Interviewer: The target is an MPN domain-containing protein: MVVRDDLGRYSFRGKQTEQDILGVAEDILLRRLDRLGTMTSPTESAAFLRMRLAHLPHEEFHAVWLDNRHRVLTVESVARGTIDSATIHVREVVKSALRWNAAAVIFAHNHPSGDAEPSSADRAITRQLKEALTLVEVRVLDHIVVANGGTVSLAQRGWC

The starting minibinder is: MSRLERLERQADAKINRGDYLFAQSAKNGGKKAEALKREGGKAIREYADLFRQIREERARLAQ

Designer: Every structure and binding outcome here is a computed prediction, not a measurement.

Interviewer: The first variant combines Arg9Ala, Asp49Glu and Phe51Tyr. Of these binder residues, only Phe51 has a steady target partner, Leu98. Do the replacements raise binding?

Designer: They are predicted to, and this becomes the reference. Tyr51 touches target Leu98 and Arg99. Its extra reach may help, but no replacement can be credited alone.

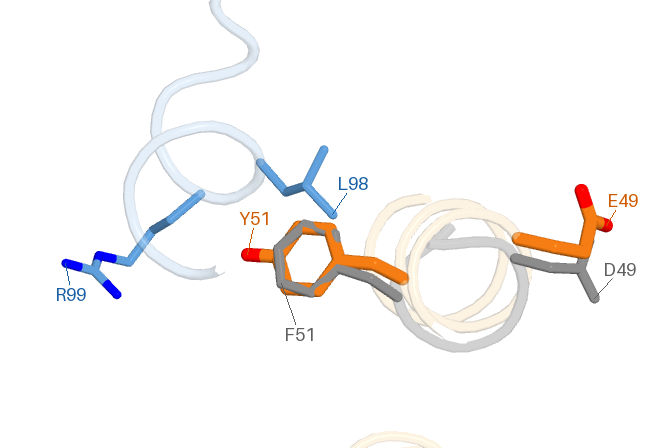
Phe51Tyr and Asp49Glu with target Leu98 and Arg99; old side chains are gray, new ones orange and target residues blue. In every panel, a dashed line is a polar contact in that particular model; only those that persist from model to model count as bonds in the text.

Interviewer: Ala23, on the binder's first helix, has no steady contact. Would Ala23Gln be preferred over the reference?

Designer: Yes, predicted binding improves, making this the new reference. Gln23 hydrogen-bonds to target His89. Binder Asp19 gains hydrogen bonds to the backbone of target Val90 and Arg91, and binder Phe22 meets Val90, though binder Arg55 loosens. The longer, polar side chain probably anchors this helix.

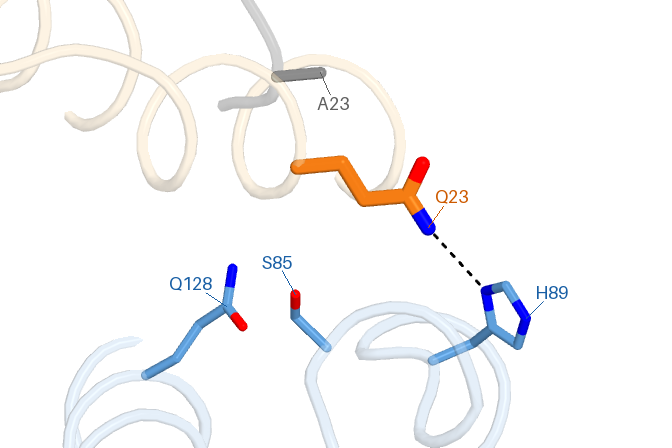
Ala23Gln with target Ser85, His89 and Gln128.

Interviewer: Ile44, on the binder's second helix, rests against target Leu135. Does Ile44Phe damage binding?

Designer: It does; predicted binding suffers greatly. The ring contacts target Val94 and Val136 instead, while binder Asp19 and Phe22 lose hydrogen bonding. Its bulk probably disturbs the fit.

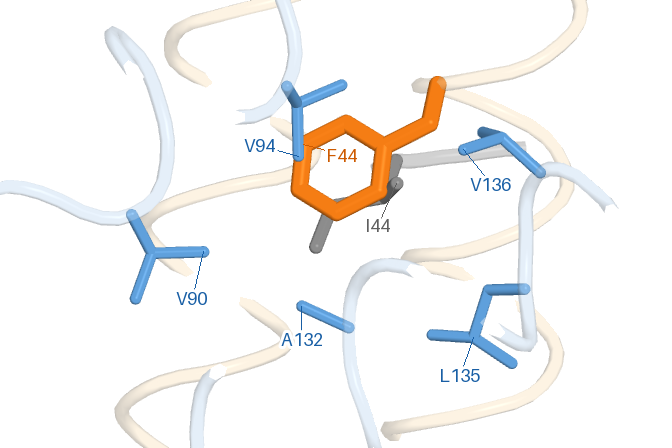
Ile44Phe with target Val94, Leu135 and Val136.

Interviewer: Binder Asn16 grazes target Arg91, Lys37 salt-bridges target Glu131, and Ala48 brushes target Leu98 and Val136. After Asn16Arg, Lys37Asp and Ala48Arg, how well does it bind?

Designer: Far less well, by prediction, with no reliable placement on the target. Aspartate might repel Glu131, but that effect isn't isolated.

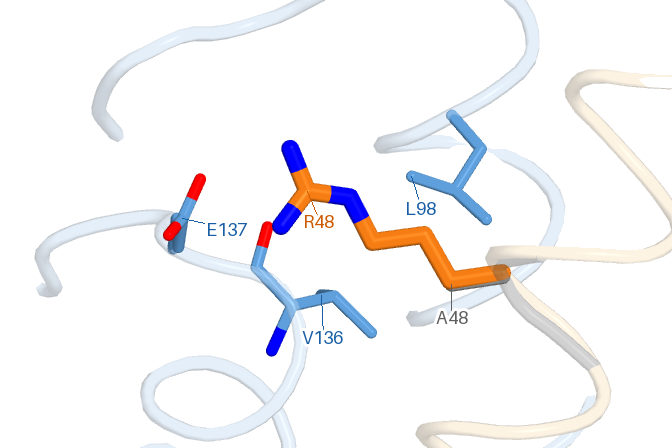
Ala48Arg overlaid on the reference pose, with target Leu98, Val136 and Glu137.

Interviewer: Binder Tyr47 lies against target Val94, Lys95 and Leu98. Does Tyr47Pro raise binding?

Designer: It doesn't; modelled binding drops sharply, and the arrangement is uncertain. Proline removes the ring covering this target helix and probably distorts the binder's own.

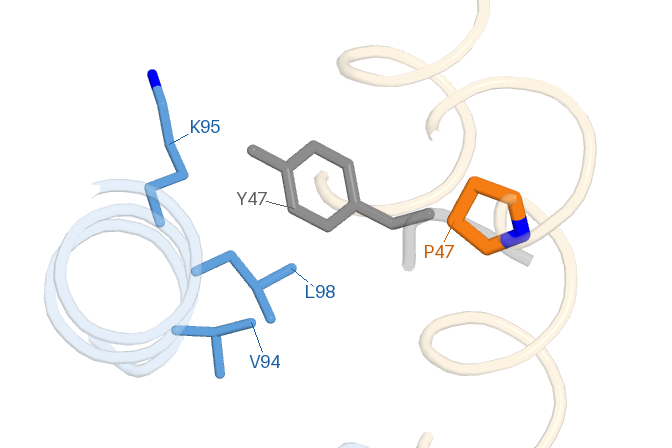
Tyr47Pro overlaid on the reference pose, with target Val94, Lys95 and Leu98.

Interviewer: Would Ala48Leu be preferred, given alanine's light contact with target Leu98 and Val136?

Designer: No; predicted binding is similar, so alanine stays. Leucine nestles against both, and binder Arg52 gains a salt bridge to target Glu137, but binder Tyr47 loses target Lys95. Gains and losses may cancel.

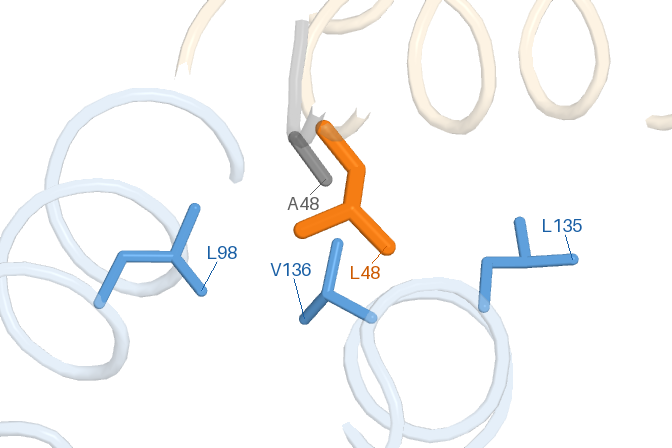
Ala48Leu with target Leu98, Leu135 and Val136.

Interviewer: Binder Arg55 now only skims target Leu98 and Asn101. Does Arg55Glu damage binding?

Designer: It doesn't; predicted binding is about the same, and the reference stands. Glu55 has no lasting contact, suggesting this position contributes little.

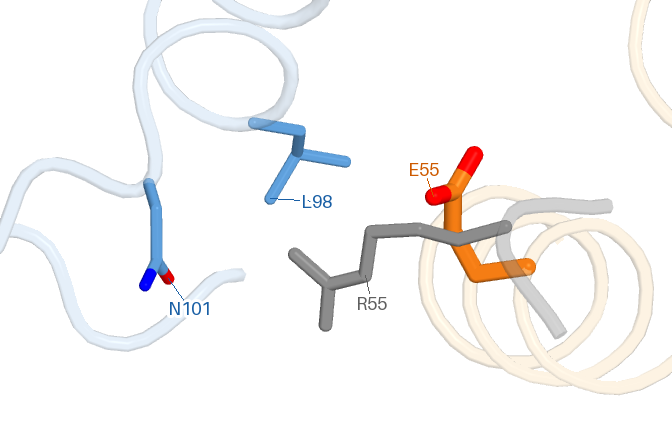
Arg55Glu with target Leu98 and Asn101.

Interviewer: Binder Ile15 contacts target Arg91, Val94 and Lys95, and binder Asp19 supplements its hydrogen bonds with a salt bridge to Arg91. How is binding after Ile15Ala, Asp19Ala and Arg55Ile?

Designer: It is expected to be much weaker, with no dependable pose. The alanines probably strip away both nonpolar packing and polar anchoring, though their shares are unknown.

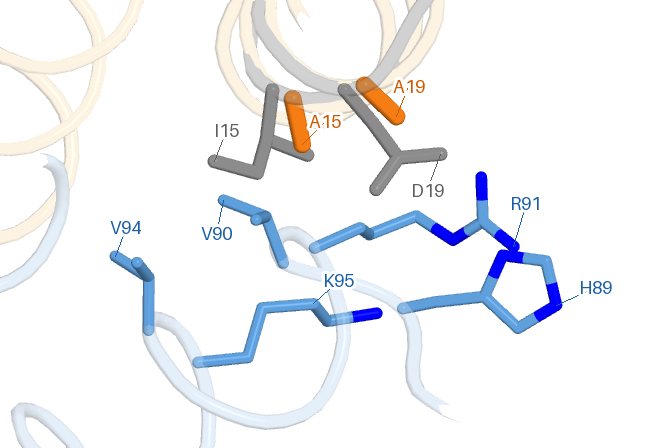
Asp19Ala and Ile15Ala overlaid on the reference pose, with target Val90, Arg91, Val94 and Lys95.

Interviewer: Does Ala48Arg alone, beside target Leu98 and Val136, raise binding?

Designer: No, it greatly lowers predicted binding. Arg48 touches Val136 and salt-bridges target Glu137, but binder Asp19 loses its hydrogen bonds to the target backbone, and binder Phe22 leaves target Val90. Accommodating arginine apparently unsettles the other helix.

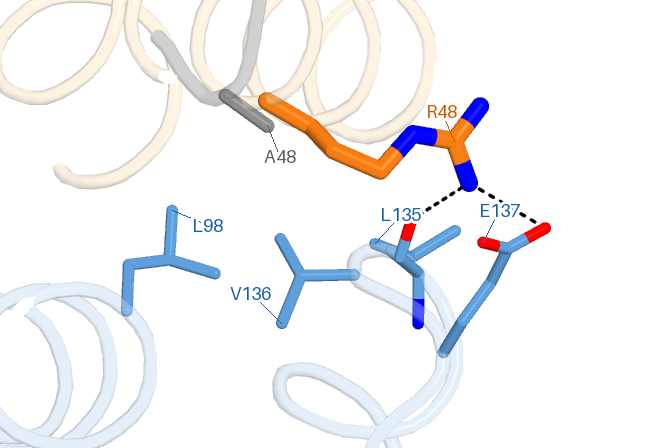
Ala48Arg with target Leu98, Val136 and Glu137.

Interviewer: Would Tyr47Trp be preferred where tyrosine meets target Val94, Lys95 and Leu98?

Designer: No, the reference is predicted to bind far better. No trustworthy pose emerges to explain why. With proline also disfavored, the site may need tyrosine's particular shape.

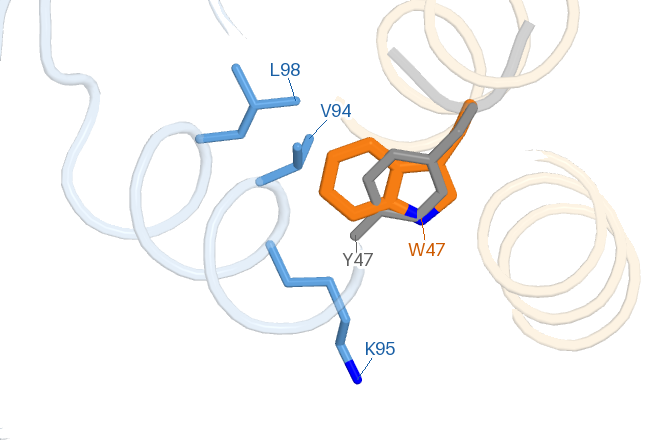
Tyr47Trp with target Val94, Lys95 and Leu98.

Interviewer: Binder Lys37 lies along target Glu131 and pairs with its charge. Does Lys37Met damage binding?

Designer: It does, severely, in the prediction. Methionine still touches Glu131 but cannot form the salt bridge, and binder Ile44 loses target Leu135. The positive charge appears to matter.

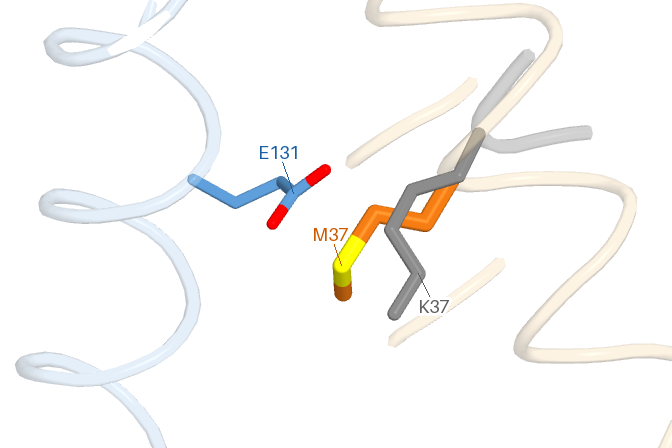
Lys37Met with target Glu131.

Interviewer: Binder Ala26 grazes target Gln128, while binder Ile44 and Arg45 press against target Leu135. How is binding after Ala26Met, Ile44Val and Arg45His?

Designer: Far weaker, as modelled. Met26 reaches target Ser85, Ala124 and Gln128, but Val44 switches to target Val94 and His45 hardly reaches Leu135. Uncovering that leucine may outweigh the gains.

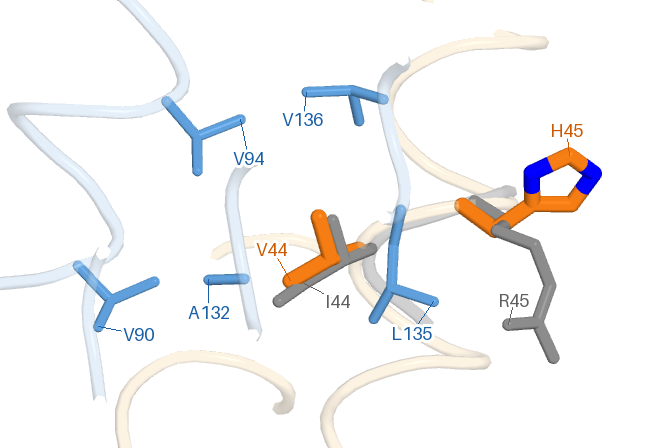
Ile44Val and Arg45His with target Val94 and Leu135.

Interviewer: Asp19Glu, Tyr47Val and Arg55Ser alter the binder's partners for target Arg91, Lys95 and, marginally, Asn101. Do they raise binding?

Designer: They don't; computed binding falls steeply, and the contacts are unresolved. Glutamate may be too long for aspartate's hydrogen bonds, and valine too small to replace a ring.

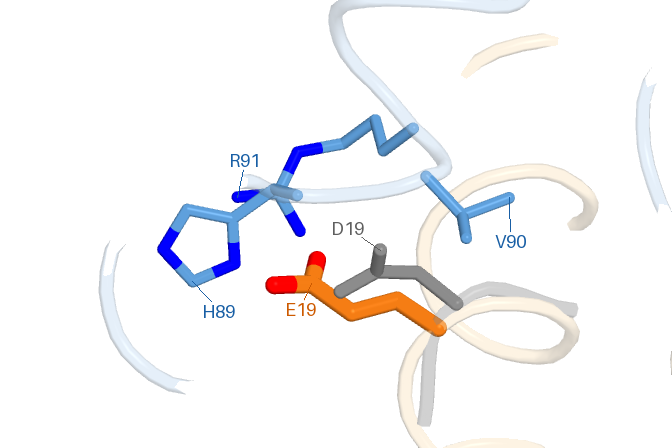
Asp19Glu overlaid on the reference pose, with target His89, Val90 and Arg91.

Interviewer: Binder Phe22 sits among target Val90, Gln128 and Ala132, and binder Gly41 skims target Leu135. Would a variant with Phe22Ala, Gly41Leu and Arg55Ala be preferred?

Designer: No, predictions strongly favor the reference, and the variant has no clear placement. Removing the ring could leave a hollow, while leucine could crowd Leu135.

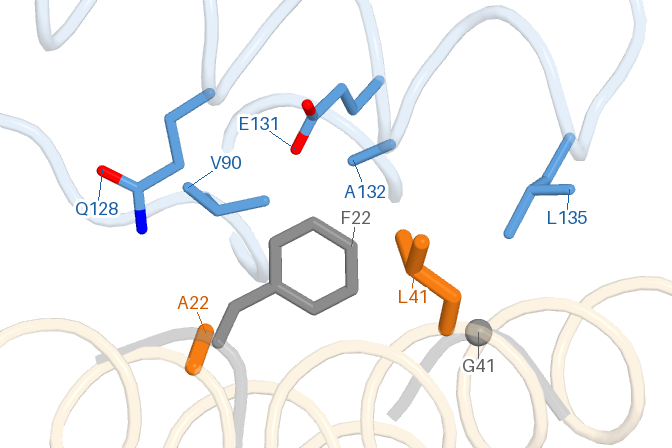
Phe22Ala and Gly41Leu with target Val90, Gln128, Ala132 and Leu135.

Interviewer: Take Asp19Glu, Ala26Leu and Tyr47Trp, at positions facing target Arg91, Gln128 and Lys95. Do they damage binding?

Designer: They do; predicted binding suffers heavily, without a settled pose. Tyr47Trp does that alone, so little follows about the other replacements.

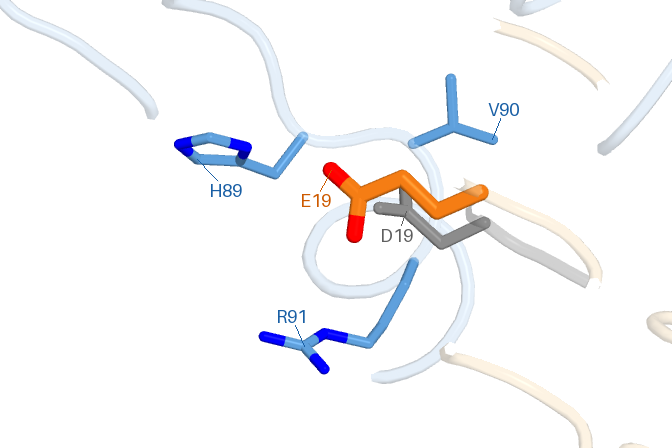
Asp19Glu with target His89, Val90 and Arg91.

Interviewer: Ile15Asp, Phe22Ser and Arg55Thr change the nonpolar partners of target Val94 and Val90, plus the peripheral arginine. How well does this bind?

Designer: Much less well, by prediction. Asp15 salt-bridges target Arg91 and Lys95, but the binder shifts, Ser22 only brushes Arg91, and binder Asp19 loses its hydrogen bonds. New charge pairs apparently cannot replace the nonpolar fit.

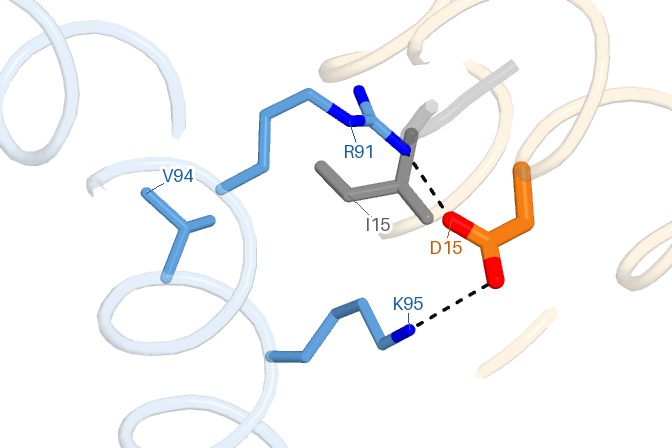
Ile15Asp with target Arg91, Val94 and Lys95.

Interviewer: Do Phe22Tyr, Arg45His and Tyr51Leu raise binding? The original residues contact target Val90, Leu135 and Leu98, respectively.

Designer: No, modelled binding is far lower, and the geometry too uncertain to explain it. One possibility is that Tyr22's hydroxyl fits poorly between target Val90 and Ala132.

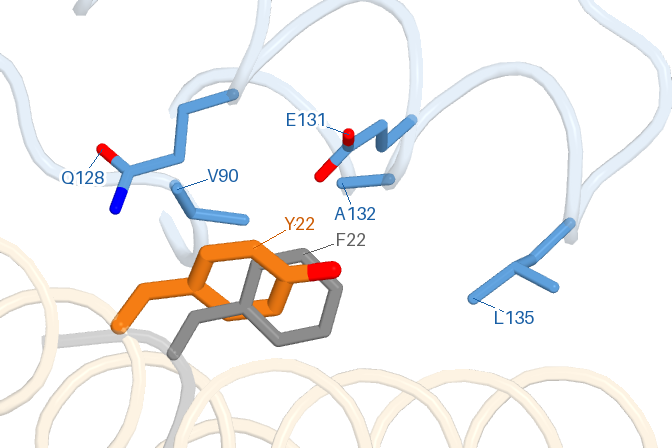
Phe22Tyr with target Val90, Gln128 and Ala132.

Interviewer: Would Gln23Asn, Ile44Phe and Ala48Met be preferred? Those binder positions currently hydrogen-bond to target His89, cover target Leu135 and graze target Leu98 and Val136.

Designer: No, the reference is expected to bind far better. Met48 contacts Leu98 and Val136, but the shorter Asn23 misses His89, and Phe44 trades Leu135 for target Val90, Val94 and Ala132. Ile44Phe alone could account for the decline.

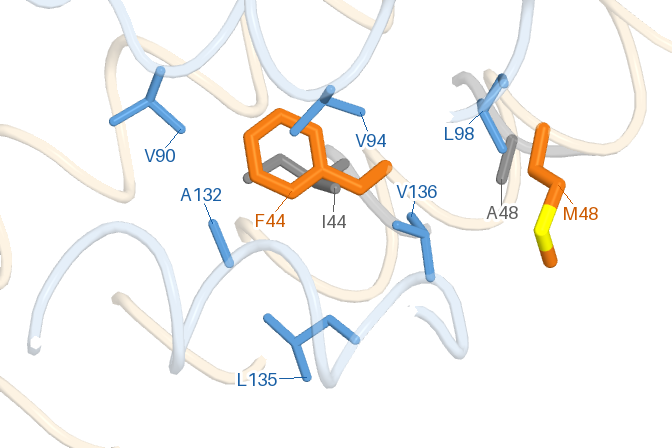
Ile44Phe and Ala48Met with target Val90, Val94, Leu98, Leu135 and Val136.

Interviewer: Which design is best overall?

Designer: The one carrying Arg9Ala, Ala23Gln, Asp49Glu and Phe51Tyr, predicted to bind far better than the start: MSRLERLEAQADAKINRGDYLFQQSAKNGGKKAEALKREGGKAIREYAELYRQIREERARLAQ

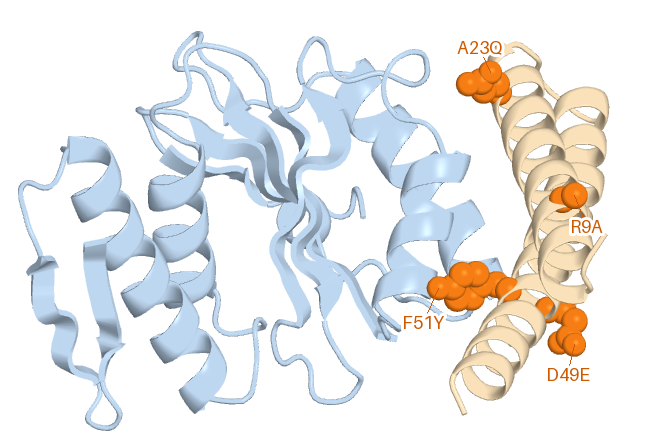
The final complex, with the target pale blue, the binder pale orange and side chains differing from the start as orange spheres.

Interviewer: What does this target want from a binder?

Designer: On the binder's first helix, the predictions favor nonpolar Ile15 and Phe22 against target Val94 and Val90, a short acid at 19 engaging target Arg91 and the adjoining backbone, and glutamine at 23 reaching target His89. Support for the first three comes only from contacts and combined replacements.

On the second helix, they favor positive Lys37 opposite target Glu131, Ile44 and Arg45 covering target Leu135, and tyrosines at 47 and 51 against target Leu98. Binder position 48 tolerates leucine, and 55 tolerates charge reversal.

They disfavor phenylalanine at 44, proline or tryptophan at 47, arginine at 48 and uncharged methionine at 37. New contacts, even salt bridges, seem a poor trade when they displace the existing anchors.